The starting design was an antibody Fv set against a gamma-butyrobetaine hydroxylase-like N-terminal domain-containing protein from Pseudomonadota. All structures and binding effects here were computed, and only experiments could confirm them.

Target sequence: MPYPTDITLKKASRRLLISFDDGQTFDYSCEFLRVYSQSAEVTGHAPGQEKLQLDKQDVGIEAISPVGNYAIRLHFDDGHDSGLYTWERLYELGQNYQACWVDYLRRVMRAGHSHPDLTRLKKEAGK

Starting design: VH: EVQLQESGPSLVKPSQTLSLTCSVTGDDITLGIWSWIRKFPGNKLEYMGYIDFGGSTKYHPSLKSRISITRDTSKNQYYLQLNSVTTEDTATYYCARGLLKYWGQGTSVTVSS VL: DIVLTQSPATLSVTPGDSVSLSCRASQSISYYLHWYQQKSHESPRLLIKYATTRVSGIPSRFSGSGSGTDFTLSINSVETEDFGMYFCQQSYSRLSTFGGGTKLEIK

Modelled complex:
Amino acid sequence: MPYPTDITLKKASRRLLISFDDGQTFDYSCEFLRVYSQSAEVTGHAPGQEKLQLDKQDVGIEAISPVGNYAIRLHFDDGHDSGLYTWERLYELGQNYQACWVDYLRRVMRAGHSHPDLTRLKKEAGK
Amino acid sequence: EVQLQESGPSLVKPSQTLSLTCSVTGDDITLGIWSWIRKFPGNKLEYMGYIDFGGSTKYHPSLKSRISITRDTSKNQYYLQLNSVTTEDTATYYCARGLLKYWGQGTSVTVSS
Amino acid sequence: DIVLTQSPATLSVTPGDSVSLSCRASQSISYYLHWYQQKSHESPRLLIKYATTRVSGIPSRFSGSGSGTDFTLSINSVETEDFGMYFCQQSYSRLSTFGGGTKLEIK
């Protein structure tokens, strides 16, 4: 089980950097972490009840609270602080970062909404 | 940038308790693993132990009966206590963070009557 | 307990020479081996992490190799600023250990 050796919050750029004891370093946008929160607000109360999170491009993390030796709680500046991020979850999100981001953008598009990254991806694919 | 600074006495008498403070700036001590390392005369390094994210500690087996590492998150400081010191505990003591990329300047401690 | 044995204990060279410093672990530690430099009156400085990864800001003349039990720090064309102590450290166990050090000194 991966264990973090360093956690750095970059508030100005809205990034969270986590280095793990296997030598991997992951760089997460605050938006990514916000839209992939495992709280009931985001995941719902049962499989298939996931709630699409929109308009989180400007969300930052204002505080981080340790939870035992196994997790952190992220306190977002939009008031969301109910999601728990275990080291295992963070490692999984880091390993699958781009695939998760593409999946999120697909869900945004399917719901009839726009996102700056969707516009960029469509432009790149059209070339 | 993360900065660490050791402070405490430079001279301790045998059988007394050595107490050191590491003051941390540029980072929240609850978001890292914080270590104490010492360098003996003769340039040998010993990893003494650490305190982690949740405040749990682990110590070098040879020191386990005498060592305590604690923290005060409101002061952003962590501490070393080493009980029942002898002249063999004479060393330069360092605090360090994470994969030991960030080190304090070190504080020289002599155990002598 | 994981013992790291460094050799040689002392290495005397002239600036411009290329050198290799050895660290051997008492058991396999995969790639969880790190190299430090310590000059007189300074704190240790991390050079190489995870056997081969040079830390940002470290000159390219430093390189690391090895895995398992045998690890090497190489310095290509030693400069006068490189003299001092070199230590290896394992992080395979969370309760880490250091090697005994190699002193790199001017001939």

Binder residues carry H: or L: for the heavy or light chain, while target residues have no prefix. Numbering is sequential along each chain.

The heavy chain sat against the target's N-terminal region. In CDR-H1, H:T30 packed on P66, H:L31 on I64 and H:I33 on Y3. In CDR-H2, H:D52 hydrogen-bonded to Y3, and H:F53 nestled against Y3, P4, I7 and W87. H:R97 of CDR-H3 formed a salt bridge with D6, while the light chain covered Y3 and the D21–G23 turn. Each round was compared with the baseline, the best design up to that point.

Round 1 combined H:D27E, H:R97G and L:Y31G. H:D27 had lain near the like-charged D6, H:R97 had paired with D6, and L:Y31 had rested on D22 and bonded to its backbone. Given these substitutions, the variant was expected to fall far short of the baseline in binding. It could not be placed reliably on the target. Losing a salt bridge and an aromatic contact together may have been too costly.

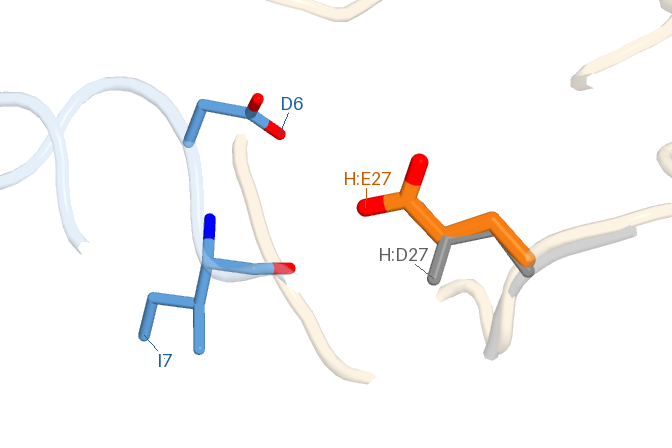
H:D27E near D6 and I7, with the variant laid onto the earlier pose, the old side chain gray, the new one orange and target residues blue. In every panel, a dashed line is a polar contact in that particular model; the text counts only contacts that most of the models share.

Round 2 introduced H:D28E, H:T30Y and H:G54A. H:D28 had lacked a steady contact, H:T30 had touched P66, and H:G54 had grazed G68 and N69. The predicted effect on target engagement was an improvement, and this became the baseline. H:E28 now packed on T8 and K10, H:Y30 lay on D6, and H:A54 remained peripheral. H:I33 left Y3, but H:I29 gained a backbone hydrogen bond with L9 and packed on L9 and K11. Together, the substitutions seemed to settle CDR-H1 along the target's T5–K10 strand.

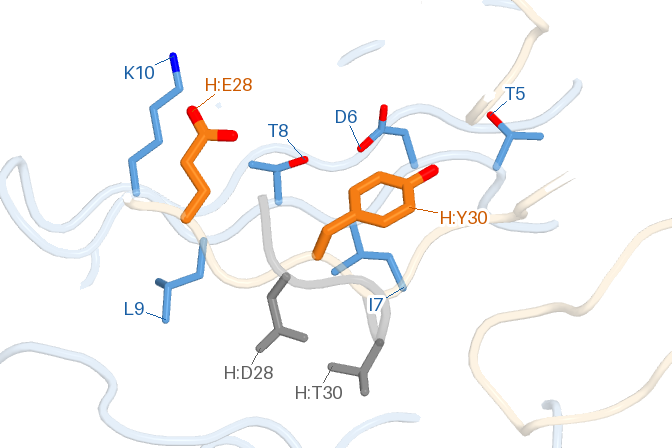
H:T30Y and H:D28E beside T5 through K10, with the old binder laid onto the new pose.

Round 3 tried H:L31V, H:I33H and L:R94L. In the baseline, H:L31 and H:I33 packed on I7 and T5, respectively, and bonded to them backbone to backbone, as paired β-strands do. L:R94 lay against Y3. With these substitutions, the complex was predicted to be much less stable. No dependable pose emerged. A shorter side chain and a polar ring may have weakened the packing that supported the pairing, though the light-chain change could also have mattered.

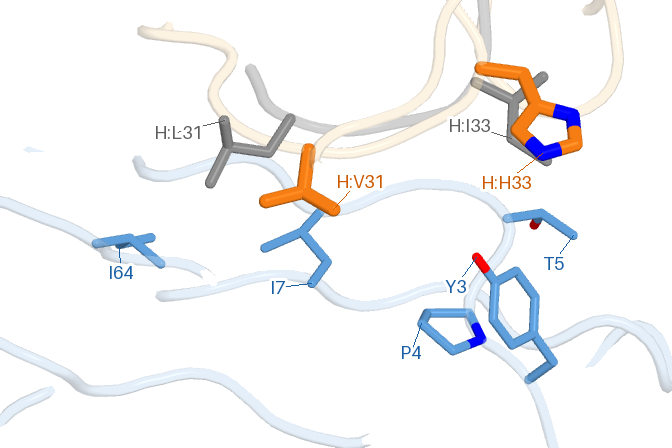
H:L31V and H:I33H among Y3, P4, T5, I7 and I64.

Round 4 brought H:I29V, H:G32D and H:G98P. H:I29 had held L9 and K11, H:G32 had skimmed T5 through I7, and H:G98 had brushed T5. The model suggested that affinity ended up far lower than before, and it offered no trustworthy pose. Plausibly, aspartate was unwelcome beside the acidic D6, or proline constrained CDR-H3 unfavorably.

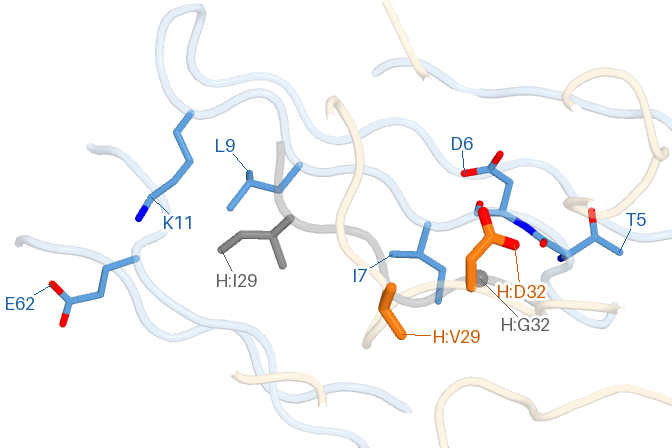
H:I29V and H:G32D near T5, D6, I7, L9 and K11, with the variant laid onto the earlier pose.

Round 5 made the single substitution H:W34L, at a CDR-H1 position with no stable target contact. It was classed as affinity-enhancing in the prediction and was carried forward. Leucine made no steady contact either, but neighboring H:I33 regained Y3 as H:F53 let go of it. The benefit was probably indirect, perhaps an adjustment in how the loop was supported.

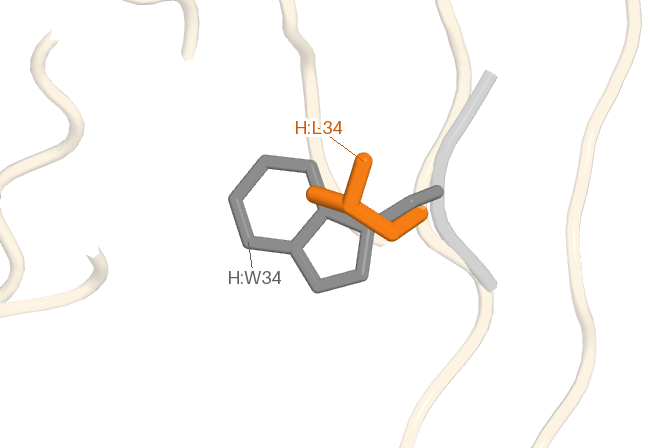
H:W34L, with no target residue close enough to be drawn.

Round 6 combined H:Y30R, H:R97F and H:L99F. H:Y30 had packed on D6, H:R97 had paired with D6 and hydrogen-bonded to T8, and H:L99 had rested on T5. I'd call this set a heavy loser for predicted binding. H:R30 only grazed I64 and P66, H:F97 hardly reached D6, and H:F99 stayed on T5. Despite some new packing elsewhere, the H:D52 bond to Y3 and a salt bridge from H:E28 to K10 vanished. Leaving D6 without its partners was a likely cost.

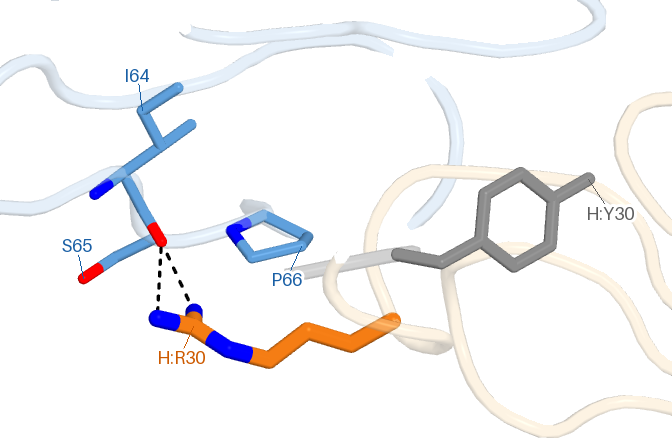
H:Y30R near I64, S65 and P66, with the old binder laid onto the new pose.

Round 7 tested H:D52N, where the aspartate had hydrogen-bonded to Y3. Given this substitution, the variant was expected to roughly equal the baseline in binding, and it was not adopted. Asparagine kept the bond, suggesting that a small polar group sufficed here without a negative charge.

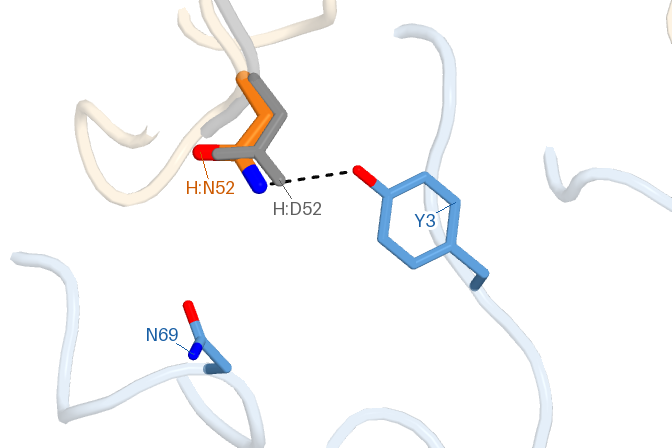
H:D52N beside Y3 and N69.

Round 8 introduced H:D27W, H:G32R and L:R94F. H:D27 had bonded to the backbones of K11 and A12, H:G32 had sat lightly against the strand, and L:R94 had packed on Y3. Computed target engagement was sharply reduced, and the binder's placement was uncertain. Arginine might have complemented D6 in charge, but there may have been little room for any side chain at H:32. The two new aromatics could equally have contributed.

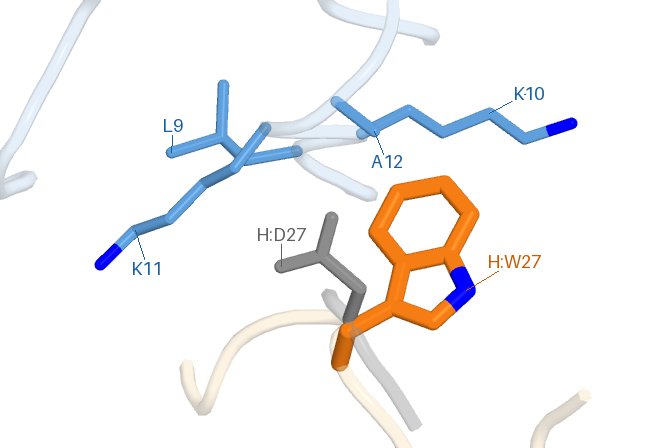
H:D27W beside L9, K10, K11 and A12.

Round 9 tried H:L31F, H:D52Y and L:Y31K. H:L31 had paired with I7 and packed on I7, I64 and P66, H:D52 had bonded to Y3, and L:Y31 by now only brushed D22. Once the binder acquired these changes, the modelled complex was far less stable. H:F31 kept I7 and I64 but not P66, H:Y52 bonded to the P4 backbone instead of Y3, and L:K31 reached the D22 backbone. H:I33 lost Y3, H:E28 lost its salt bridge, and H:F53 traded P4 for I72. The bulkier rings may have disturbed the fit around the target's N-terminus.

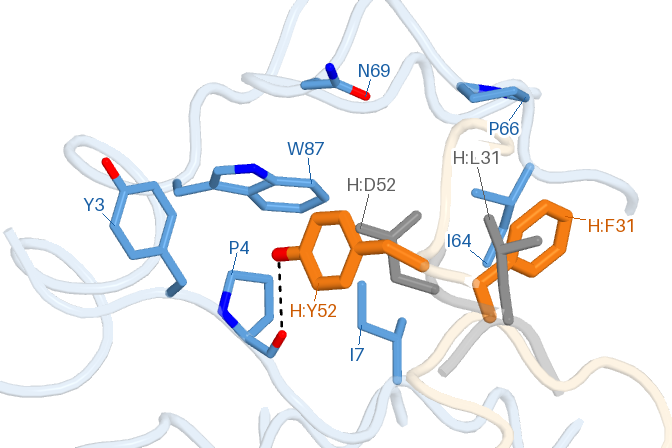
H:L31F and H:D52Y among Y3, P4, I7, I64, P66 and W87.

Round 10 made H:A54P, where alanine had just skirted P66, G68 and N69. The model suggested that this left affinity about where it was, so alanine stayed. Proline packed on N69, and H:Y30 and H:D52 added contacts, while H:I33 lost Y3. This edge of the interface appeared to tolerate small residues without rewarding closer contact.

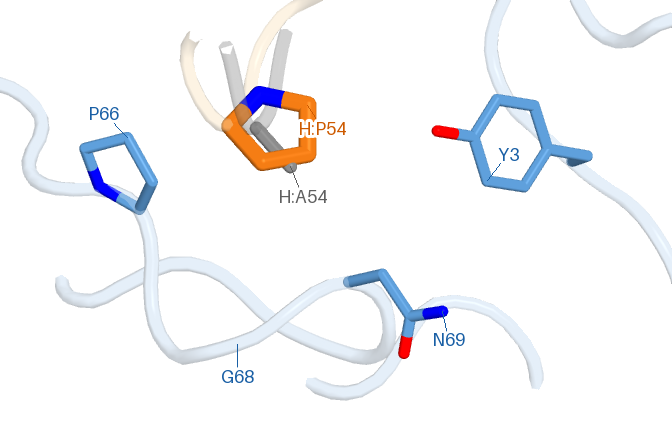
H:A54P near Y3, P66, G68 and N69.

Round 11 combined H:I29F, H:G32T and H:I33L. Both isoleucines had gripped the strand through backbone bonds and packing, H:I29 at L9 and K11, and H:I33 at T5 and nearby Y3. H:G32 had made only glancing contact. The prediction classed the variant as strongly affinity-reducing. H:T32 gained a hydrogen bond to D6, but H:F29 and H:L33 lost their backbone bonds and scarcely met the target, and H:Y30 came off D6. Isoleucine's β-branched shape favors extended backbones, so replacing both may have loosened the pairing.

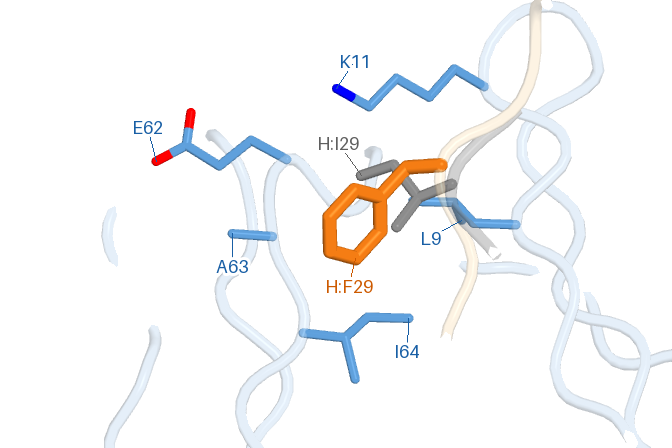
H:I29F near L9, K11, E62, A63 and I64.

Round 12 brought H:L31I, H:L99N and H:K101E. H:L31 had contacted I7, I64 and P66, H:L99 had packed on T5, and H:K101 had lacked a steady partner. I'd call the combination a winner for predicted binding, and it became the baseline. H:I31 kept the I7 backbone bond and the packing on I7 and I64, while H:Y30 gained a bond to the T5 backbone. Yet H:N99 hardly touched T5, H:E101 sat near the like-charged D6, and H:E28 lost its salt bridge. Isoleucine may have suited the strand while retaining leucine's bulk, but the contacts did not clearly explain the gain, and no substitution could be credited alone.

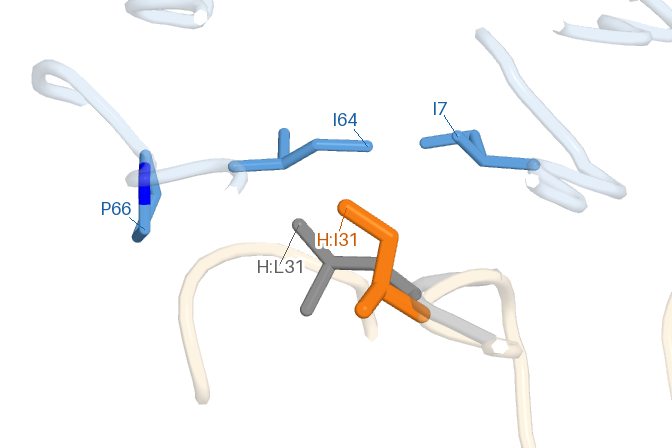
H:L31I against I7, I64 and P66.

Round 13 tested H:N99H, where asparagine had only grazed T5. Given this substitution, the variant was expected to fall short of the baseline in binding. Histidine hydrogen-bonded to T5 and packed on T5 and D21, and H:E101 no longer lay near D6. These apparently helpful changes did not explain the decline, although fitting a ring here may have strained CDR-H3.

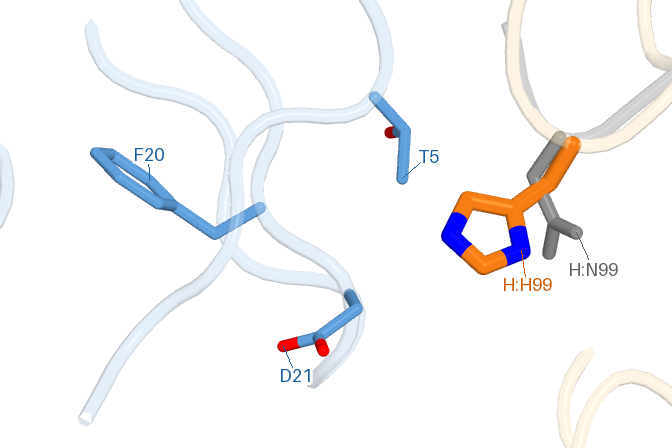
H:N99H beside T5, F20 and D21.

Round 14 tried L:Y31K alone, at a tyrosine that no longer contacted the target steadily. Predicted target engagement was comparable to the baseline, which was kept. Lysine brushed D22 without forming a salt bridge. This neutrality suggested that the heavy-chain substitutions had caused the drop in round 9, although the baseline had since changed.

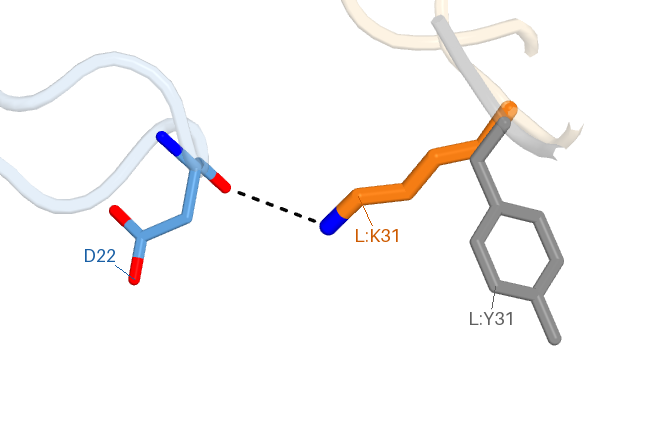
L:Y31K near D22.

Round 15 made H:G98H, where glycine had lightly touched T5 and D6. With histidine in place, the complex was predicted to be much less stable. The new residue packed on D6 and bonded to it through both backbone and side chain, and H:E101 was no longer close to D6. However, H:Y30 lost its bond to T5 and H:F53 lost P66. The position probably needed glycine's small size or flexibility, consistent with the proline variant in round 4.

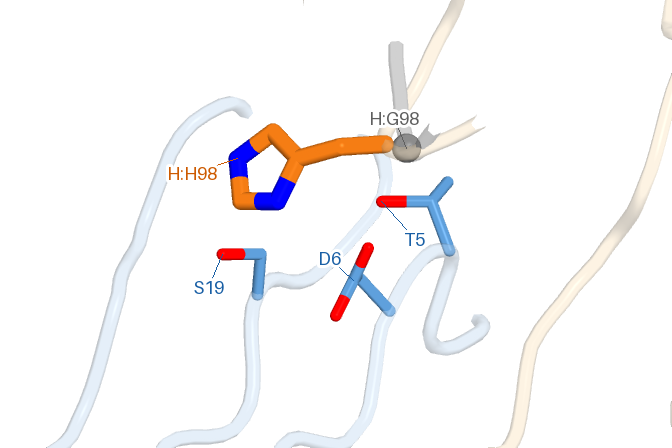
H:G98H beside T5, D6 and S19.

Round 16 introduced H:K58E at a CDR-H2 position without a lasting target contact. The model suggested that affinity remained about the same, and the baseline stood. Glutamate found no partner either, so the charge reversal was probably too remote to matter.

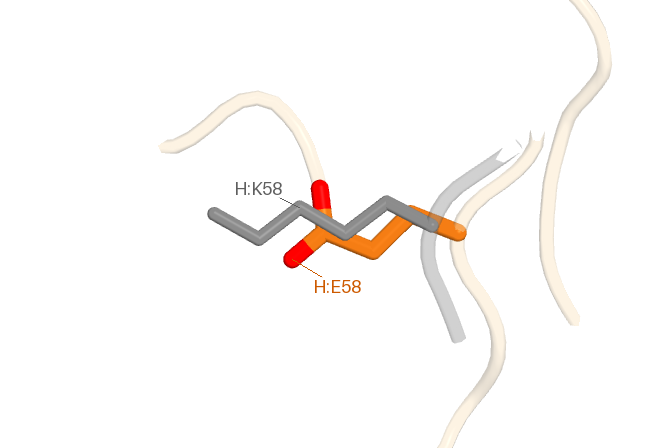
H:K58E, with no target residue near enough to be shown.

The best design overall came from round 12 and carried H:D28E, H:T30Y, H:L31I, H:W34L, H:G54A, H:L99N and H:K101E, with the light chain unchanged. Its interface was modelled with confidence, and its predicted binding was far better than that of the starting design.

Final design: VH: EVQLQESGPSLVKPSQTLSLTCSVTGDEIYIGILSWIRKFPGNKLEYMGYIDFAGSTKYHPSLKSRISITRDTSKNQYYLQLNSVTTEDTATYYCARGNLEYWGQGTSVTVSS VL: DIVLTQSPATLSVTPGDSVSLSCRASQSISYYLHWYQQKSHESPRLLIKYATTRVSGIPSRFSGSGSGTDFTLSINSVETEDFGMYFCQQSYSRLSTFGGGTKLEIK

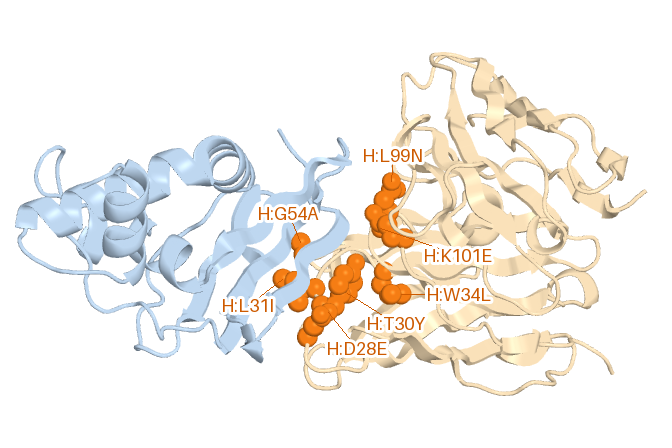
The whole final complex, with the target pale blue, the binder pale orange and side chains that differ from the start as orange spheres.

For this target, the predictions favored a CDR-H1 running along the exposed strand, with isoleucines at H:29, H:31 and H:33 pairing with L9, I7 and T5. The best design flanked this with glutamate at H:28 against T8 and K10, tyrosine at H:30 over D6, and leucine rather than tryptophan at H:34. It kept an aromatic H:F53 against P4, I7, P66, I72 and W87, a small polar residue at H:52 for Y3, and a positive H:R97 for D6. L:Y50 held the D21–G23 turn, and L:R94 bridged Y3 and D21.

The predictions disfavored histidine at H:98 or H:99. Every variant that replaced H:G32, H:R97 or L:R94 also fared badly, though always alongside other substitutions. H:54, H:58 and L:31 looked more tolerant. Above all, the models favored preserving the strand pairing over adding local contacts that disturbed it.